Biochemist: The target is a DUF3870 domain-containing protein from Clostridium, with this sequence: MKYEKNTIYITGIAHSNSSDPITVQYNIFFLGVIINKDTSQIVDIACNAISPITVEFIKSIIIEHNIVDDIQKIICEIQERFFGTSQKALIVALKDVHNKYLVELKKHKK

The starting minibinder is: SNPERELYIRKTADMMADMLRFSRKKGAYEEGSRLAEAVKSASGEEQRRAFREFMAFVAENSDDEDLKKYLREALAQ

The two are predicted to dock like this:
């Protein structure tokens, strides 16, 4: 395990690539996000995108941002730079992570 | 065969199994992981059958209500 003890793992889900007609009914986009719970900084991400280039590009947009404070900044950068068929699914999954994290913060801090 | 689709299914199964770490049902993570390994080691029609079985298991055993709803809708189609 390469992550510090003060990190948590939160997943978001959405529809993934809708251009694949054979797997449309099973087509789920997952975004796993590792967050430093003390700072709310995004440490790492994983997703089920097929291409490693796509995964690395998404990671380059998201890593080191604050999942609470920077959510709109991240969404804007995705909209401006990531023109893959999973763009909308990524944004939905990211918002899902953001919301789940806010729930966890309320349980422990306020 | 479509190796990109098979890779997608494998990655999806792995991530869904990982989410079962948070299930309140005892043993769900262990059994889910076993089913996900069956998906990851299969191909073609065998993989599709394994993946459908795995999704049904996750729909019954996950504490993530959004995921469960999505899987139930997907399995009904």
């Amino acid at each position: 395990m390469k992550y510090e003890k003060n990190t948590i793992y939160i997943t978001g889900i959405a529809h993934s690539n809708s251009s694949d007609p054979i797997t449309v009914q099973y087509n789920i986009f997952f975004l796993g996000v590792i967050i430093n719970k003390d700072t709310s900084q995004i440490v790492d991400i994983a997703c089920n995108a097929i291409s490693p280039i796509t995964v690395e590009f998404i990671k380059s947009i998201i890593i080191e941002h604050n999942i609470v404070d920077d959510i709109q900044k991240i969404i804007c950068e995705i909209q401006e730079r990531f023109f893959g068929t999973s763009q909308k699914a990524l944004i939905v999954a990211l918002k899902d992570v953001h919301n789940k994290y806010l729930v966890e913060l309320k349980k422990h801090k306020k | 065969s479509n190796p990109e689709r098979e890779l997608y299914i494998r990655k999806t199964a792995d991530m869904m199994a990982d989410m079962l770490r948070f299930s309140r049902k005892k043993g769900a993570y262990e059994e889910g992981s076993r089913l996900a390994e069956a998906v990851k080691s299969a191909s073609g029609e065998e993989q599709r059958r394994a993946f459908r079985e795995f999704m049904a298991f996750v729909a019954e055993n996950s504490d993530d209500e959004d995921l469960k709803k999505y899987l139930r809708e997907a399995l009904a189609q």

Structural biologist: Every structure and binding outcome here is computed, not measured.

Biochemist: What does D66T do in the binder's helix 4?

Structural biologist: The modelled interface improves. D66 sits near target D96, another negative charge, whereas threonine just grazes target D96 and I13. Removing that repulsion probably helps, and this variant becomes the incumbent, the best design so far.

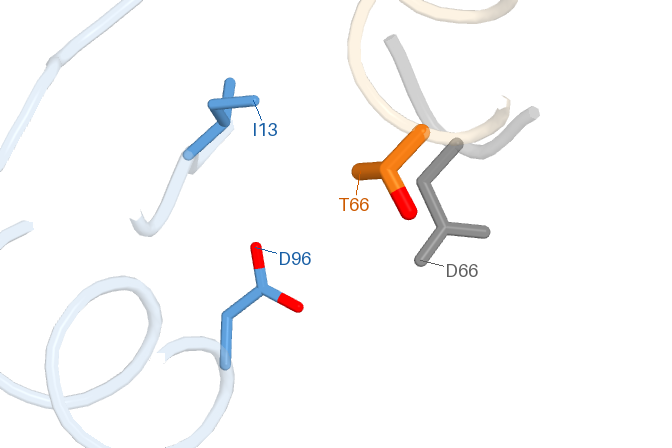
D66T beside target I13 and D96, with the old side chain gray, the new one orange and target residues blue. Dashes in these pictures mark polar contacts in a single prediction; the text follows the consensus of the predictions, so the two can differ.

Biochemist: And K11W, in helix 1?

Structural biologist: It is expected to hurt. K11 lies against target N48 and A49, hydrogen-bonding to the A49 backbone. Tryptophan yields no reliable pose, perhaps because it cannot mimic lysine's slender reach.

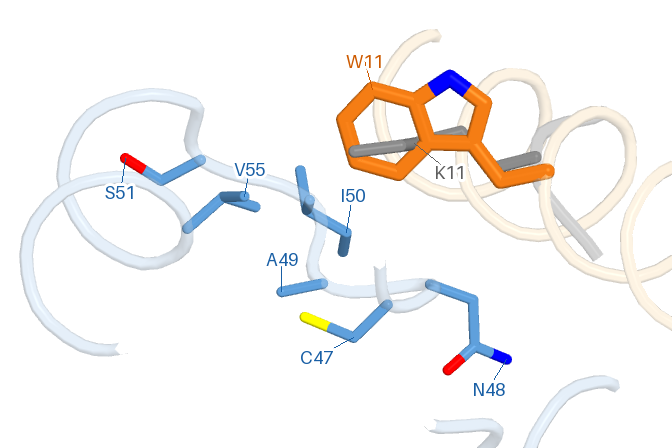
K11W near target N48, A49 and I50.

Biochemist: How about L7E, F22L and L71R together?

Structural biologist: That variant ranks worse. Position 7 still meets target I50, but now sets a charge against a hydrocarbon. Loop position 22 keeps target Y9, while R71 in helix 4 loses leucine's contact with target I28. No mutation can be blamed individually.

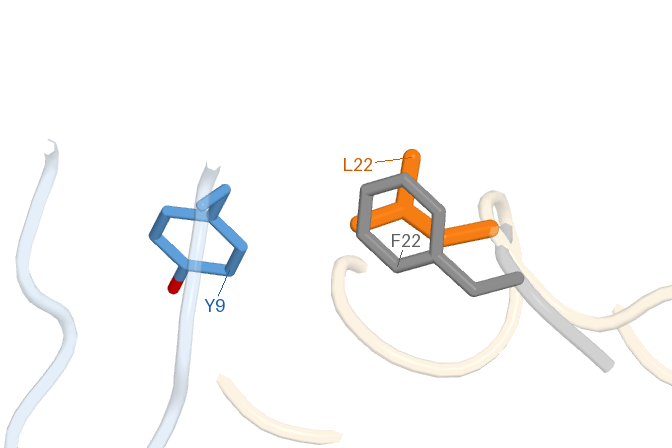
F22L beside target Y9.

Biochemist: What about Y8F, in helix 1?

Structural biologist: It is predicted to be tolerated, with no gain, so the incumbent stays. The ring still rests against target Y26 and I50. Tyrosine's hydrogen bond to the target I28 backbone disappears and seems dispensable.

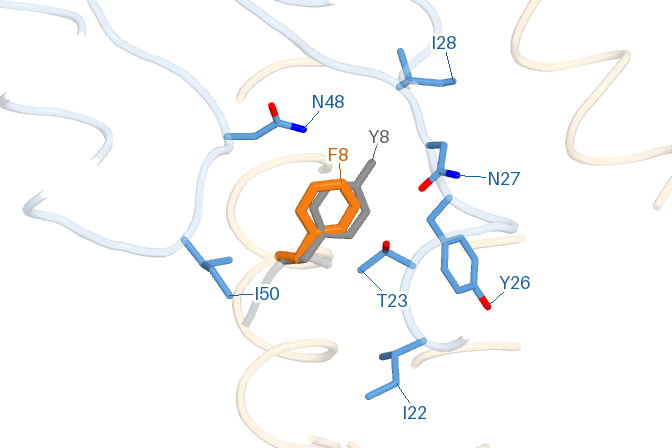
Y8F among target Y26, I28 and I50.

Biochemist: Suppose we combine K11A, T12N and F51L?

Structural biologist: The modelled interface deteriorates sharply, leaving no trustworthy pose. In the incumbent, K11 bonds to the target A49 backbone, T12 bonds to target N48 and touches F30, and F51 in helix 3 meets target Y26. Disturbing them all at once may be too much.

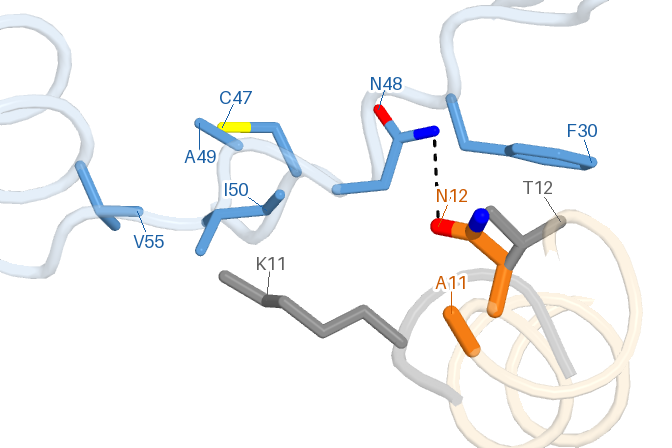
K11A and T12N near target F30, N48 and A49.

Biochemist: And Q77E, at the binder's tail?

Structural biologist: It ranks about the same and is not kept. Glutamine has no lasting contact, and glutamate only brushes target Q25.

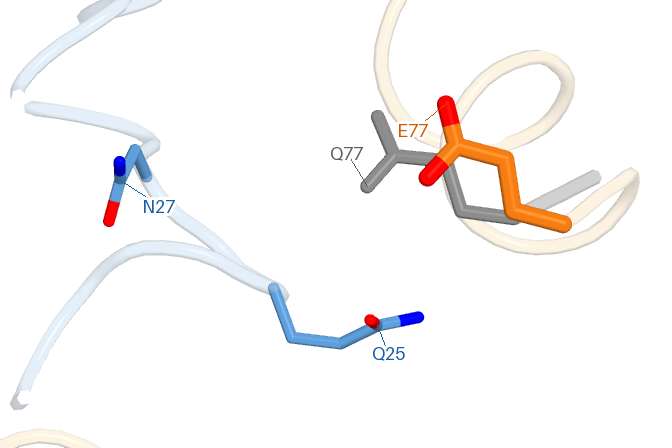
Q77E near target Q25 and N27.

Biochemist: What happens with Y8I?

Structural biologist: It is predicted to be damaging. Isoleucine retains target I50 but loses Y26 and the bond to I28. Since phenylalanine manages without that bond, the missing ring is the likelier cause.

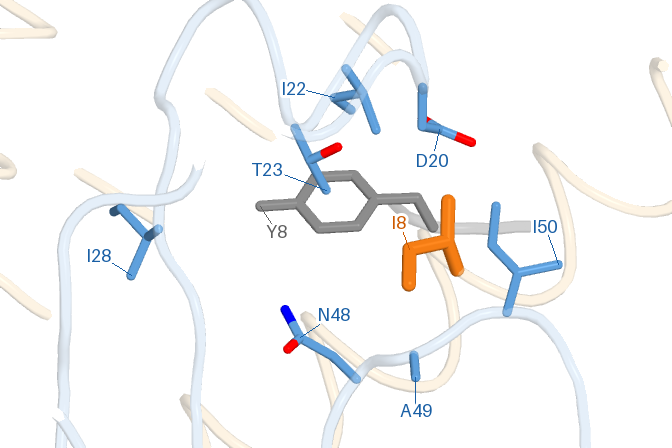
Y8I near target I28 and I50.

Biochemist: And D18R, in helix 1?

Structural biologist: That is expected to help, and it joins the incumbent. Aspartate makes no persistent contact, while the longer arginine just reaches target Y9. Arginine can pair well with aromatic rings, but so faint a contact hardly explains the gain.

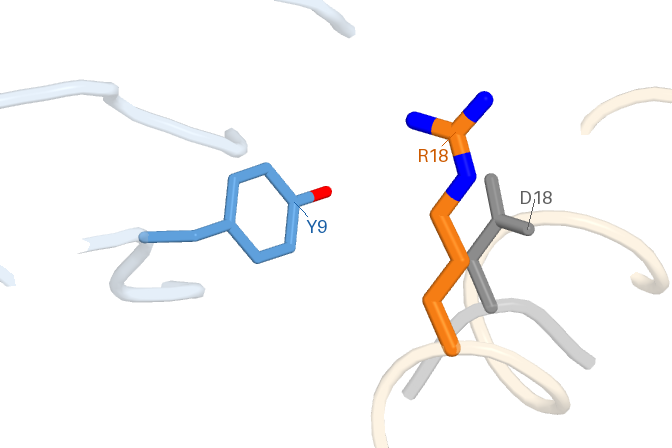
D18R beside target Y9.

Biochemist: How do L7A and Y8L fare together?

Structural biologist: They rank worse. A7 no longer reaches target I50. L8 keeps I50 and meets target N48 and A49, but gives up I22, T23, Y26 and the bond to I28. Binder T12 also loses its bond to target N48. Either mutation could be responsible.

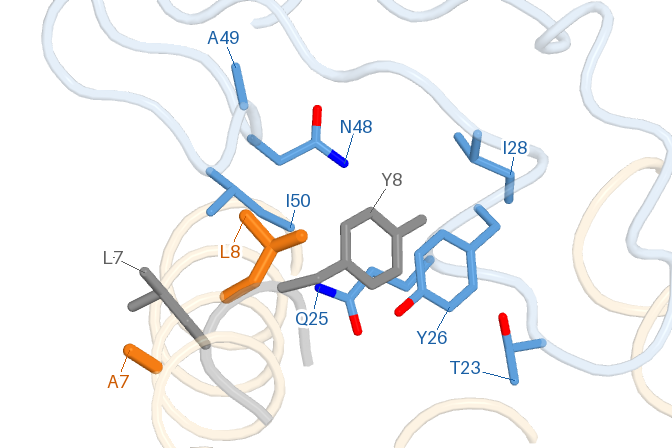
Y8L and L7A near target Y26, N48, A49 and I50.

Biochemist: What about Y8F with F22Q and F51M?

Structural biologist: The modelled interface improves, and all three carry forward. F8 trades target I22, Y26 and the I28 bond for V24, Q25 and N48, keeping T23 and I50. M51 preserves the contact with target Y26, and neither residue at 22 engages the target consistently here. Y8F alone was neutral earlier, so the gain cannot simply be assigned to it.

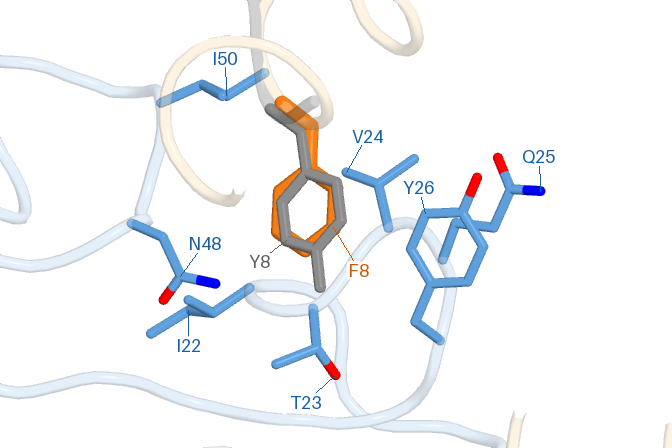
Y8F among target T23, V24, Q25, N48 and I50.

Biochemist: And E4D, A59L and Y70W?

Structural biologist: The combination is predicted to be advantageous and becomes the incumbent. In helix 4, W70 keeps target H15 and I28, leaves I13 and A14, reaches Y26 and hydrogen-bonds to N27. Indole offers both a broad face and a donor, which may suit this partly polar patch. In helix 1, D4 adds target I22 to I50, and R5 gains a bond to the target P21 backbone. Position 59 in helix 3 stays off the interface. The credit cannot be divided.

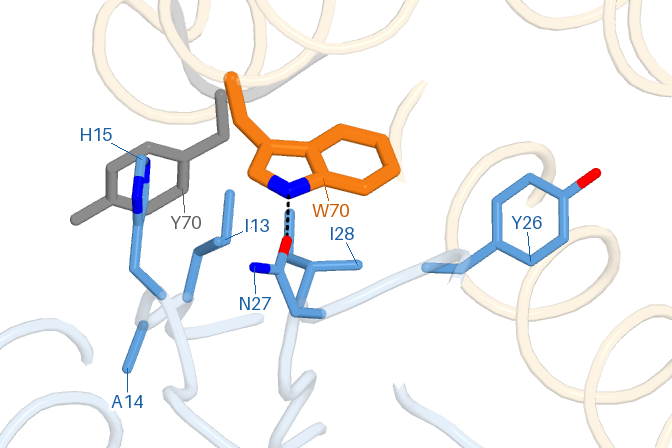
Y70W among target H15, Y26, N27 and I28.

Biochemist: What do R5N, F8R and I9A do in helix 1?

Structural biologist: They rank far worse. N5 loses target I22 and the P21 bond, and A9 loses target Y26. R8 bonds to the backbone of target Q25 and I28 but abandons I22, T23 and N48. The new polar bonds apparently cannot offset the combined losses.

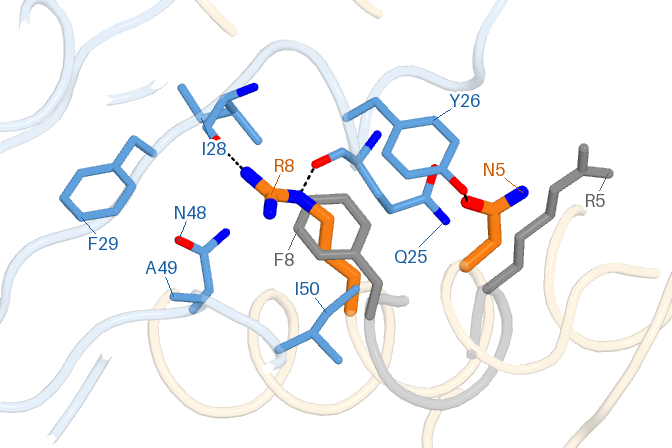
F8R and R5N near target Q25, Y26, I28 and I50.

Biochemist: And D4I with L67V?

Structural biologist: These are expected to hurt badly. I4 keeps target I22 and I50, though binder R5 loses its P21 bond. In helix 4, the shorter V67 touches target I13 instead of F30. Losing that aromatic partner is a plausible cause, but is not tested separately.

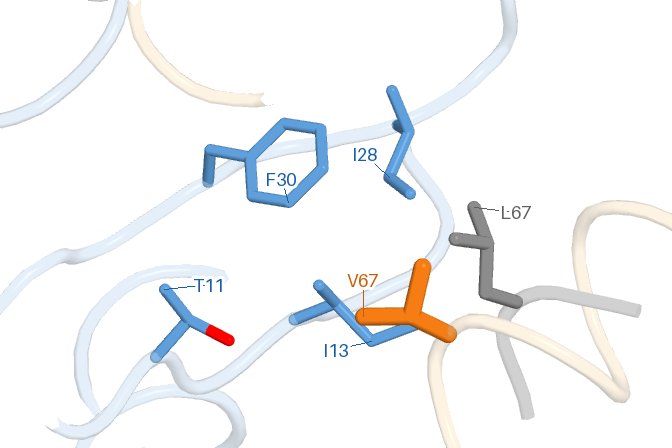
L67V near target I13 and F30.

Biochemist: What about L67Y alone?

Structural biologist: The modelled interface deteriorates severely. Tyrosine reaches target I13 and I28 as well as F30, but the binder shifts: D4 and F8 lose target I22, and R5 loses its P21 bond. The site seems sized for leucine.

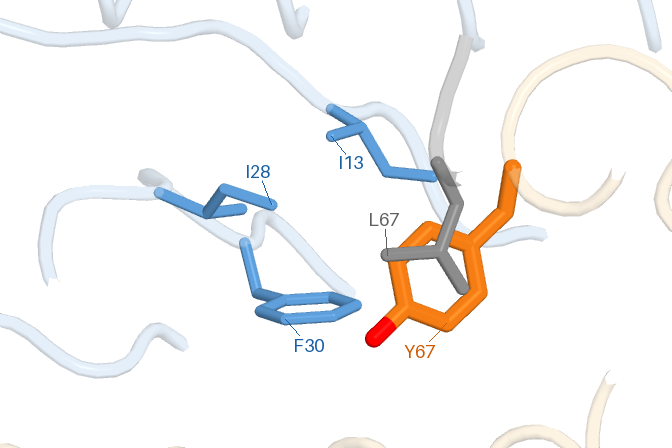
L67Y among target I13, I28 and F30.

Biochemist: How about L7V and F8Y?

Structural biologist: That variant ranks worse. Both positions keep target I50, and Y8 regains the I28 bond, but it loses target I22, T23, Y26 and N48. The hydroxyl may draw the ring away, though valine could also contribute.

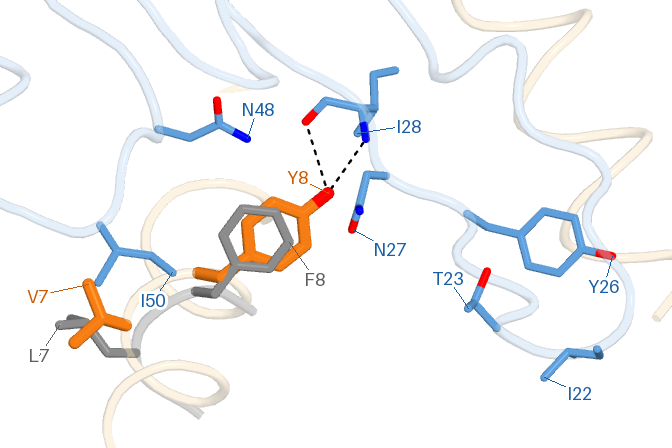
F8Y and L7V near target I22, Y26, I28 and I50.

Biochemist: And D4P?

Structural biologist: It is predicted to be neutral, so D4 stays. Proline, often acceptable near a helix's start, keeps target I22 but not I50. Binder R5's bond to target P21 also vanishes, so that bond seems inessential.

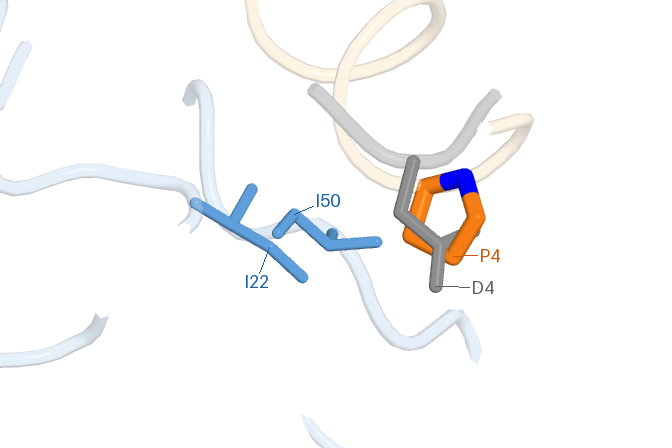
D4P beside target I22 and I50.

Biochemist: What about M19A and R21L, in helix 1?

Structural biologist: They are expected to help, and both are kept. A19 retains target T11 but releases I13 and F30, while binder L67 picks up I13. L21 settles against target Y9, which R21 did not engage. A hydrophobic partner for that ring may matter, though neither mutation is isolated.

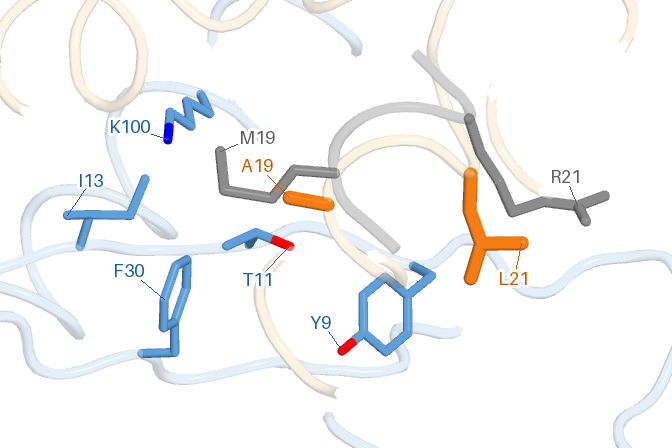
M19A and R21L near target Y9, T11, I13 and F30.

Biochemist: Which design comes out best overall?

Structural biologist: That one, which ranks far better than the start and has a confidently predicted interface: SNPDRELFIRKTADMMARALLQSRKKGAYEEGSRLAEAVKSASGEEQRRAMREFMAFVLENSDDETLKKWLREALAQ

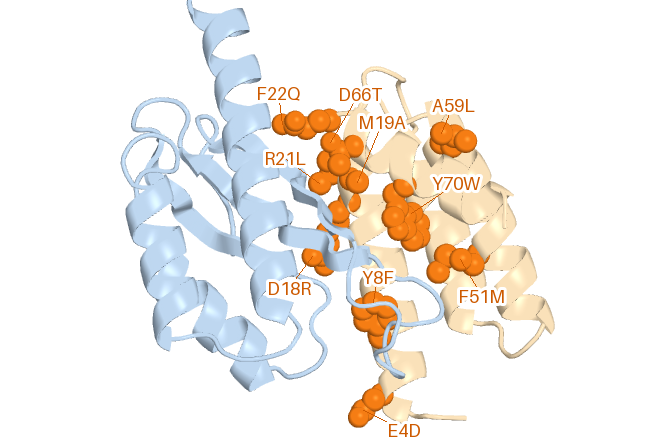
The final complex, with the target pale blue, the binder pale orange and side chains that differ from the start as orange spheres.

Biochemist: So what does this target want from a binder?

Structural biologist: The predictions favor an aromatic ring at binder position 8, with phenylalanine settling among target I22, T23, Y26, N48 and I50, and leucine at 7 alongside I50. They favor keeping K11 and T12, which hydrogen-bond to target A49 and N48. Target F30 is covered by the binder's hydrophobic M15, M16 and L67, with leucine preferred at 67.

Around that core, they favor a small uncharged residue at 66 near target D96, and arginine at 18 by target Y9. Binder L21 beside Y9, and W70 against target H15, N27 and I28, also appear favorable, although each arrives with other mutations.

The things to avoid are a negative charge facing target D96, bulky rings at binder positions 11 or 67, and giving up the ring at 8.